# Designing a nanobody against YajD

A phenylalanine in a loop of YajD, a putative HNH nuclease from Bacillota, offers an aromatic ring to an approaching binder. Together with a second phenylalanine, it forms a hydrophobic patch bordered by charged residues.

Target sequence: MTTEEIRLLIANGRIDKFYNRGAWRRKSKQILKRDNNECQIHKRRGKYARARNVHHIKELKDFPEFAYDDENLEAVCIQCHNKLHPEKLERLMKKEKKFINEERW

Starting nanobody: QVQLVESGGGLVQAGGSLRLSCAASGSTSSIYLTGWYRQAPGKQRDFLAVISSSGTAAYADSVKGRFTISRDNAKNTAYLQMNSLKVEDTAVYYCAAELRGRLGEQYWGQGTQVTVSS

Co-folded model of the target and the binder:
Amino acid sequence: MTTEEIRLLIANGRIDKFYNRGAWRRKSKQILKRDNNECQIHKRRGKYARARNVHHIKELKDFPEFAYDDENLEAVCIQCHNKLHPEKLERLMKKEKKFINEERW
Amino acid sequence: QVQLVESGGGLVQAGGSLRLSCAASGSTSSIYLTGWYRQAPGKQRDFLAVISSSGTAAYADSVKGRFTISRDNAKNTAYLQMNSLKVEDTAVYYCAAELRGRLGEQYWGQGTQVTVSS
Repeated sequence: MTTEEIRLLIANGRIDKFYNRGAWRRKSKQILKRDNNECQIHKRRGKYARARNVHHIKELKDFPEFAYDDENLEAVCIQCHNKLHPEKLERLMKKEKKFINEERW
Repeated sequence: QVQLVESGGGLVQAGGSLRLSCAASGSTSSIYLTGWYRQAPGKQRDFLAVISSSGTAAYADSVKGRFTISRDNAKNTAYLQMNSLKVEDTAVYYCAAELRGRLGEQYWGQGTQVTVSS
């Protein structure tokens, strides 16, 4: 998905379509493997948590150019992901969705 | 711990070019983003460009097509090539680095003055 396509999705409030693309799912699997399925936020604090998601360090909204940049991606656990996107936690808990390889905002 | 030193600023005529350098020292292997910002008197500090350790770059719309960010990994140095300079580009230019694992925390250089005369 190109930078301009991502910008269009963001403008239309459809960033979910980016996260549902096969290219993102493949990249997420690569990053989870790179990070040994370990939450990088916990790891920096000397702790362990199982990573379930991959998140953008520089937000996709502001830096779509970095959407697939390995250096802009890190594995995170569900708890850290929910802290980064607290406004979406209630929706995720009410509506079952795929949890692995999909960033939840 | 990372130290950043900007260089290459100076006085240039409108339409001219300058290349700024941002030399990094210390724990440079921890850097994943290096960016350029500027601040004119009485204004907020503005984002200009950023480059990742893998070479992916992004630009503010105001400088696309005129400014180019690049990096030399062997020298731990990032560059900002500024072409077609305008008087409104006059500012102090800062480089900043973001480290892996330090989200939202930026390390700043001292700044270098760029003055564009008409």

All structures and outcomes here are computed predictions, untested by experiment. Residues are numbered sequentially along each chain, not by an antibody scheme, and mutations are always in the binder.

Initially, the binder's L33, F47, V50, T56 and A58 cover the target's two rings, F63 and F66. CDR2 serines hydrogen-bond to target D69 and E71, while CDR3 forms salt bridges with target K58 and E71.

## Round 1

R100->L decreases predicted affinity. The CDR3 arginine pairs with target E71, and with leucine the nanobody cannot be placed reliably. Losing a positive charge opposite that carboxylate is the likely cause.

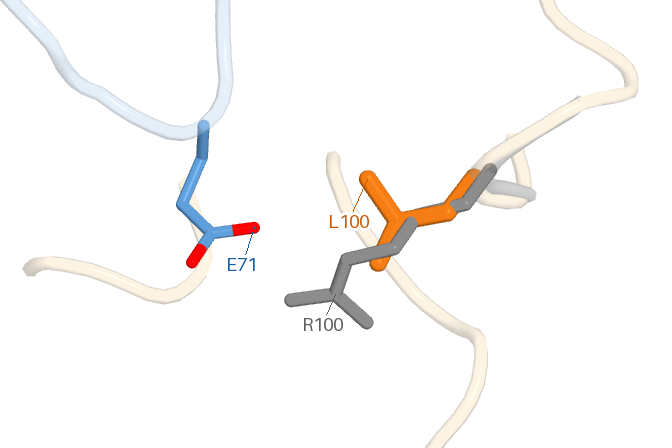
R100->L overlaid on the earlier pose near target E71, with the old side chain gray, the new one orange and target residues blue. Here and below, any dashes link polar atoms that lie close in one sampled model; the discussion ignores those that don't recur across predictions.

## Round 2

With S53->N/R100->Y/G101->W, predicted affinity decreases. Binder S53 and R100 originally engage target E71, and the G101 backbone hydrogen-bonds to target R44. The variant's position is uncertain; the missing charge may again matter, but its effect is not isolated.

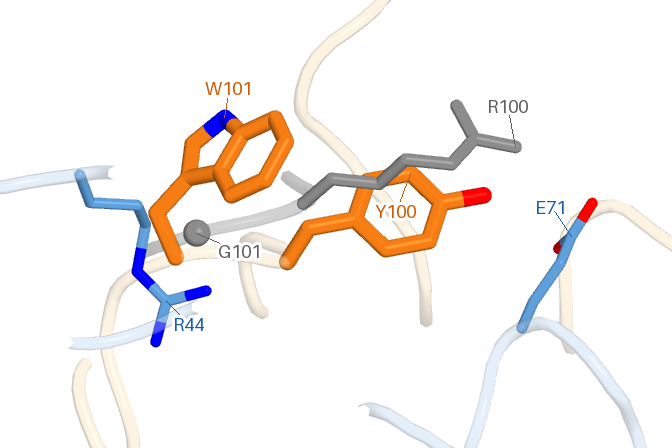
R100->Y/G101->W with target R44 and E71.

## Round 3

Y32->S/S53->N/T56->H/A58->Y also decreases predicted affinity, so the starting design stays. Before mutation, binder Y32 and S53 meet target E71, while T56 and A58 lie against the aromatic patch. No dependable binding mode emerges, perhaps because larger side chains at 56 and 58 crowd that patch.

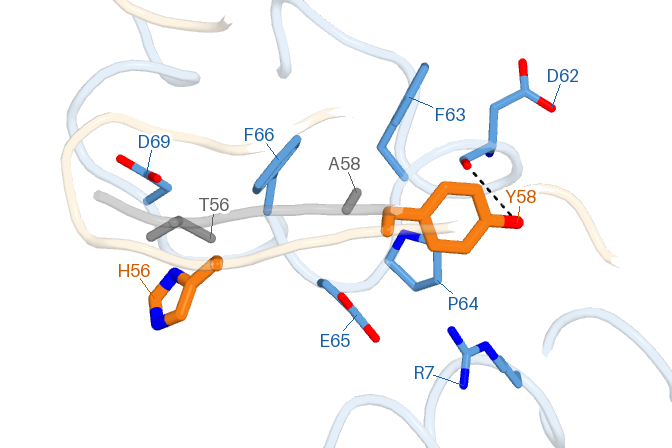
T56->H/A58->Y near target F63, E65, F66 and D69.

## Round 4

S53->K increases predicted affinity and gives the best design so far. The CDR2 serine's hydrogen bond to target E71 gives way to a lysine resting against that residue, plausibly favored by the acidic surroundings. As the nanobody shifts, its T56 gains a hydrogen bond to target D69, although its L103 leaves target I57 and its R100 approaches the similarly charged target R34.

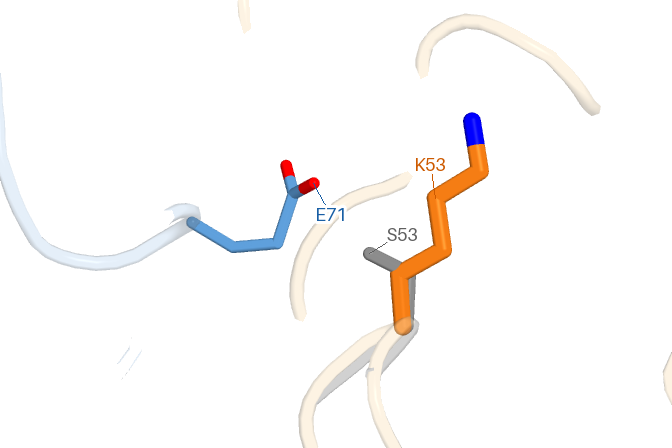
S53->K beside target E71, with the old binder overlaid on the new pose.

## Round 5

S54->K leaves predicted affinity about the same and is not kept. The serine hydrogen-bonds to target D69, which the lysine only grazes. In the shifted pose, binder S52 also releases D69 and K53 leaves target E71, but a new hydrogen bond from binder Y32 to D69 may compensate.

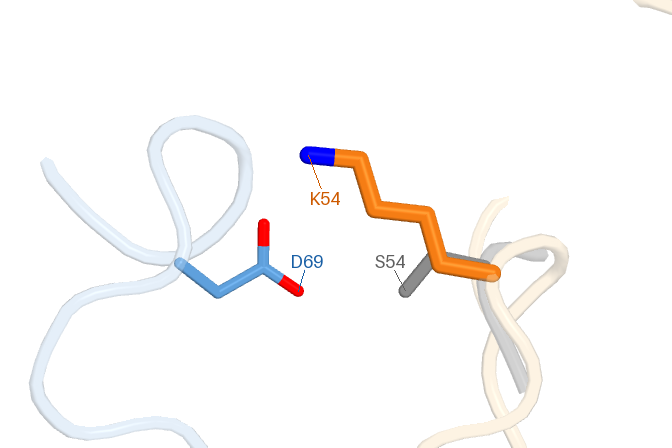
S54->K beside target D69, with the old binder overlaid on the new pose.

## Round 6

After T56->V/L103->I, predicted affinity is essentially unchanged, and neither mutation is retained. Valine, shaped like threonine, stays against target E65 and F66 and touches D69 without the former hydrogen bond. Binder position 103 makes only marginal contact either way.

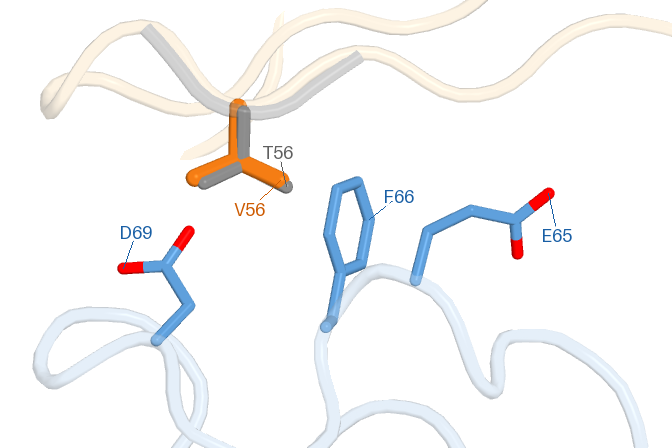
T56->V with target E65, F66 and D69.

## Round 7

S52->N/R100->K increases predicted affinity, and both mutations carry forward. In CDR2, asparagine keeps the serine's hydrogen bond to target D69 and also reaches F66. In CDR3, lysine preserves the salt bridge to target E71, giving up arginine's bonds to the target backbone but escaping its closeness to R34.

The nanobody also moves: its Y32 bonds to target D69 and its L103 regains target I57, while its K53 and S54 lose contacts. Either mutation could drive the gain.

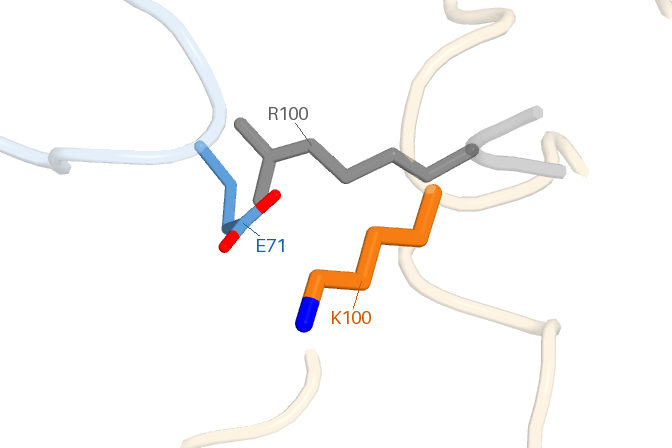
R100->K beside target E71, with the old binder overlaid on the new pose.

## Round 8

Y32->W/L33->R/T56->A/L103->F sharply decreases predicted affinity. The original residues touch target D69, E71, K58, F66, E65 and I57, and the variant has no well-defined placement. One suspect is the CDR1 arginine, which would put a positive charge beside target K58.

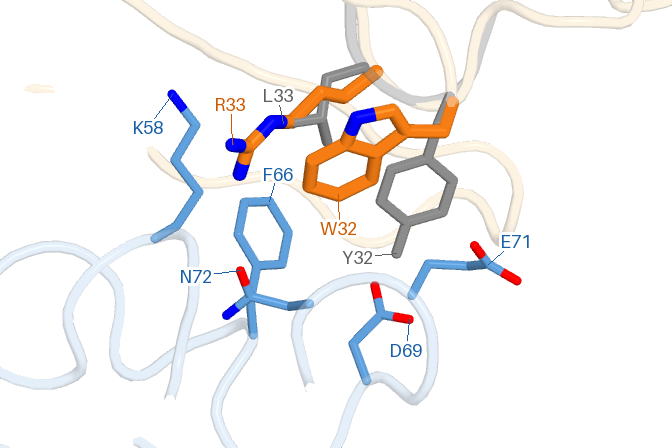
Y32->W/L33->R overlaid on the earlier pose near target K58, F66, D69 and E71.

## Round 9

Under T34->M/N52->S/K100->R, predicted affinity decreases. The nanobody docks differently: its S52 holds target D69 but lacks asparagine's contact with F66, and its R100 finds no lasting partner. Binder position 34 has no steady contact before or after, though it could act indirectly alongside the reversal of round 7.

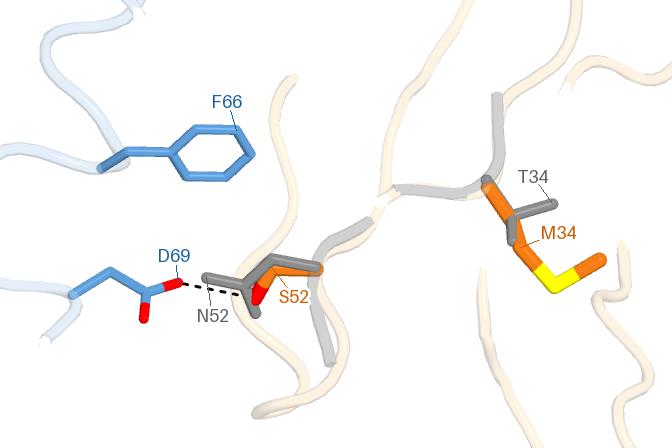
T34->M/N52->S near target F66 and D69, with the old binder overlaid on the new pose.

## Round 10

N52->D causes a large decrease in predicted affinity. Asparagine can donate a hydrogen bond to target D69, whereas the similarly sized aspartate would confront it with another negative charge. Repulsion probably explains why no reliable complex is modelled.

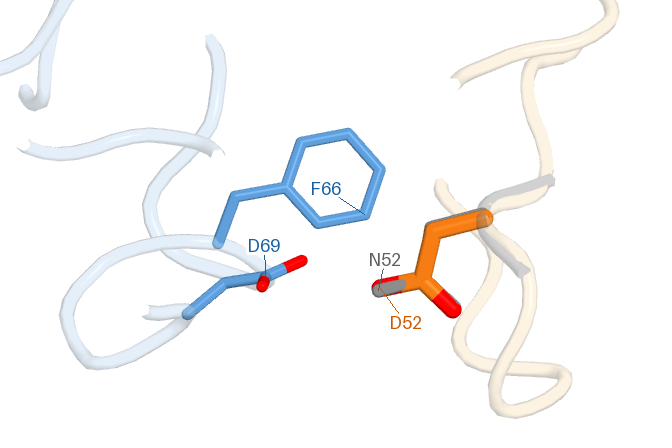
N52->D overlaid on the earlier pose near target F66 and D69.

## Round 11

With A58->G/E98->D, predicted affinity decreases steeply, and the binding position becomes unclear. Glycine removes the methyl group that meets target F63 and E65, while aspartate shortens the CDR3 side chain paired with target K58. Either change could be responsible.

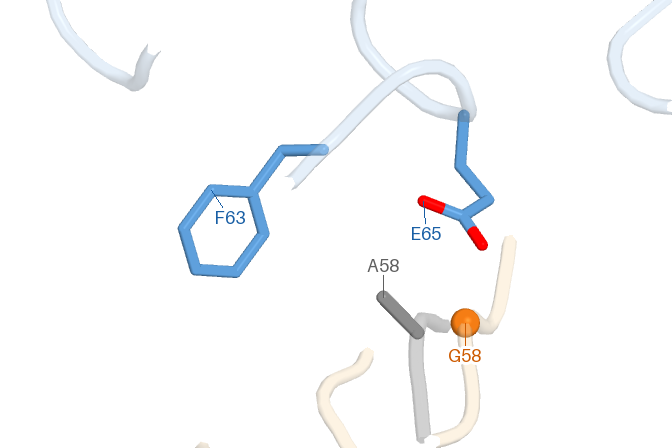
A58->G with target F63 and E65.

## Round 12

G101->R makes little difference to predicted affinity and is set aside. Glycine by now only brushes target R44; arginine bonds to it through the backbone, forms a salt bridge with target D35 and hydrogen-bonds to Q40. Nearness to the positive target R34 and lost packing between binder K100 and target E71 may cancel these gains.

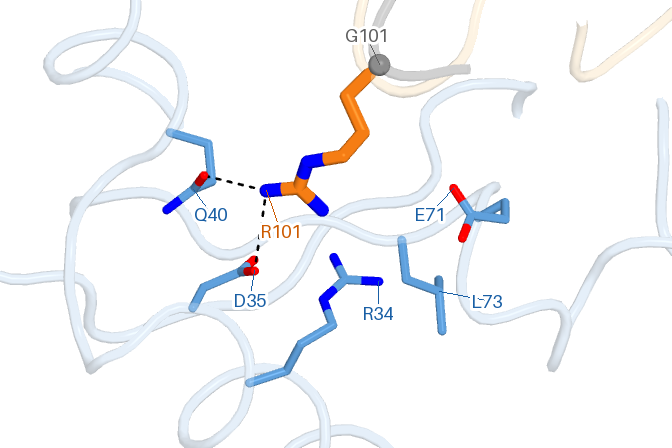
G101->R near target R34, D35 and Q40.

## Round 13

K53->T/K100->R/R102->N/L103->T increases predicted affinity, producing the best design so far. In a shifted pose, previously unengaged binder positions find partners: T53 hydrogen-bonds to target E71, and N102 nestles against target R44 and I57 while bonding to E74. Binder R100 maintains the E71 salt bridge, and T103 loses leucine's contact with I57. The new polar contacts plausibly help, though no mutation is tested alone.

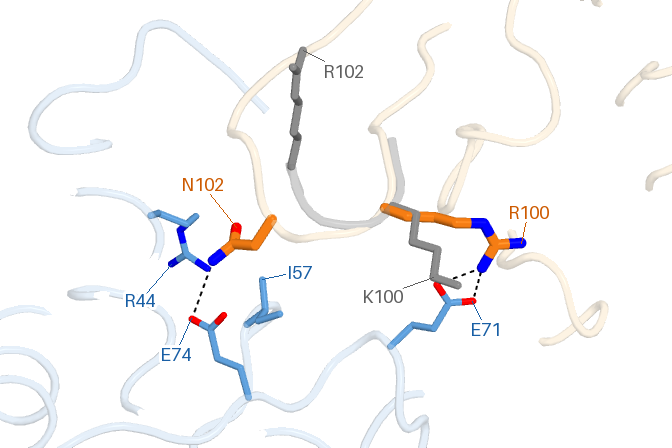
K100->R/R102->N near target R44, I57, E71 and E74, with the old binder overlaid on the new pose.

## Round 14

Following S30->R/S54->K/A57->P, predicted affinity increases, and all three are kept. Binder R30 has no stable partner, K54 skims target D69, and P57, like alanine, scarcely reaches target E65. A shift brings binder N102 against target E74 and loosens R100's packing with target E71. These contacts do not clearly explain the gain.

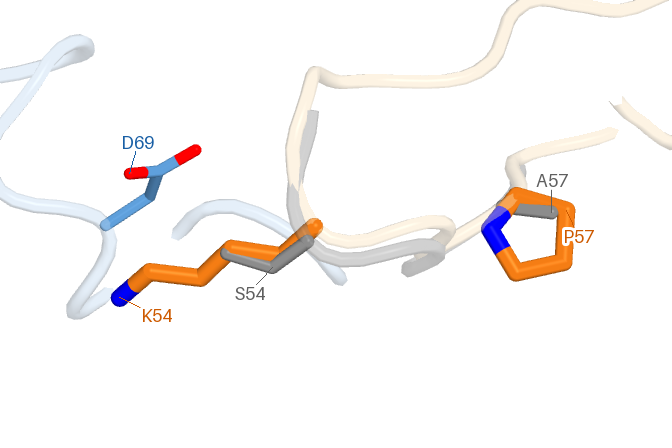
S54->K/A57->P with target D69.

## Round 15

L33->Y/T56->G greatly decreases predicted affinity. The leucine sits among target K58, F66 and F99, and the threonine also touches F66. The variant cannot be positioned with confidence; tyrosine may be too bulky, or glycine may leave the patch less covered.

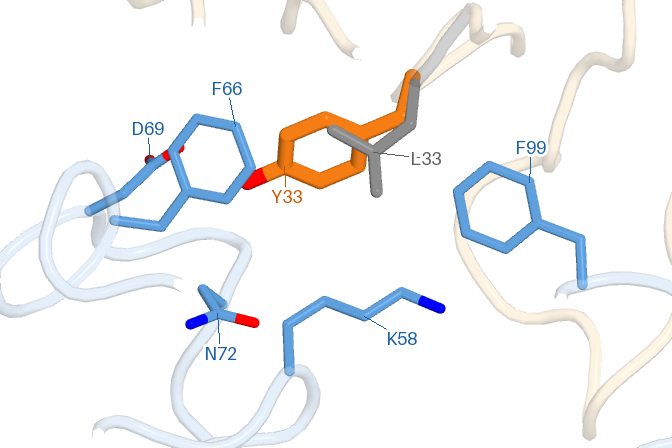
L33->Y overlaid on the earlier pose near target K58, F66 and F99.

## Round 16

For T53->S/N102->R, the decrease in predicted affinity is large. Serine preserves the hydrogen bond to target E71. Arginine gains a salt bridge with target E74 and a bond to the L73 backbone, but approaches the positive R34, and binder positions 101 and 102 both lose their backbone bonds to target R44. These costs may outweigh the new bonds, although the serine could contribute.

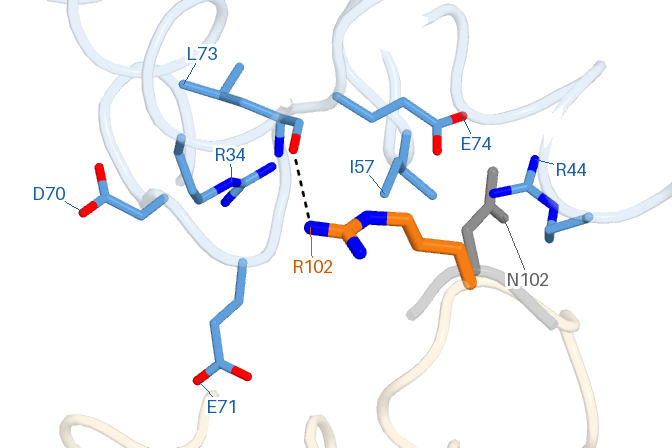
N102->R near target R34, R44, I57, L73 and E74.

## Round 17

Y32->P strongly decreases predicted affinity. Proline still touches target E71 but loses tyrosine's packing and hydrogen bond with D69. The nanobody shifts, and its N102 loses contact with target I57 and the bond to E74. New interactions, including a salt bridge from binder R30 to target E71, apparently cannot compensate.

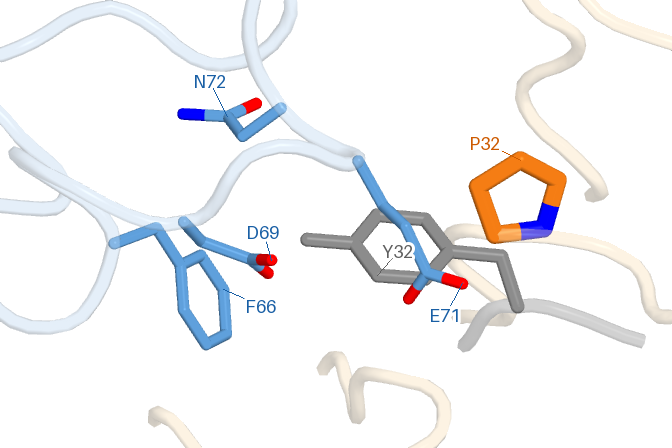
Y32->P with target F66, D69, E71 and N72.

## The final design

The best design overall comes from round 14, with predicted affinity far above the start. It carries S30->R/S52->N/S53->T/S54->K/A57->P/R102->N/L103->T.

Final nanobody: QVQLVESGGGLVQAGGSLRLSCAASGSTSRIYLTGWYRQAPGKQRDFLAVINTKGTPAYADSVKGRFTISRDNAKNTAYLQMNSLKVEDTAVYYCAAELRGNTGEQYWGQGTQVTVSS

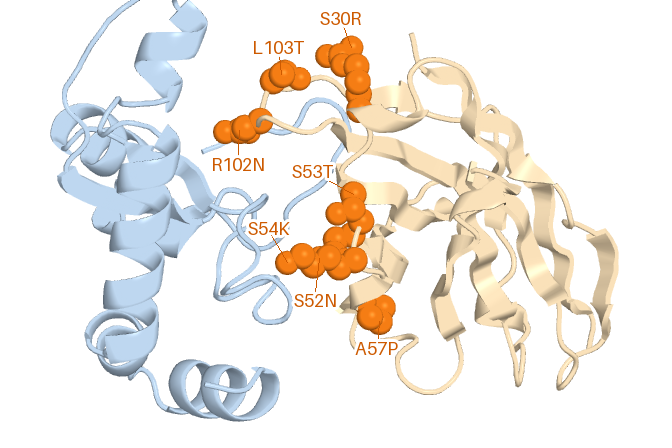
The final complex, with the target pale blue, the binder pale orange and side chains that differ from the start as orange spheres.

## What this target wants

The predictions favor hydrophobic cover for target F63, F66 and F99, supplied by binder L33, Y37, F47, V50, T56 and A58. Valine appears acceptable at 56.

Around that patch, they favor hydrogen-bond donors facing the target's acids: binder Y32 and N52 toward D69, T53 toward E71, and N102 toward E74, with the CDR3 backbone holding target R44. Binder E98 pairs with target K58, and arginine or lysine at binder position 100 pairs with target E71.

Single mutations argue against aspartate at binder position 52, proline at 32 and leucine at 100. Combined mutations warn, less directly, against bulky or positive residues at 33, glycine at 56 or 58, a shorter acid at 98, and arginine at 102.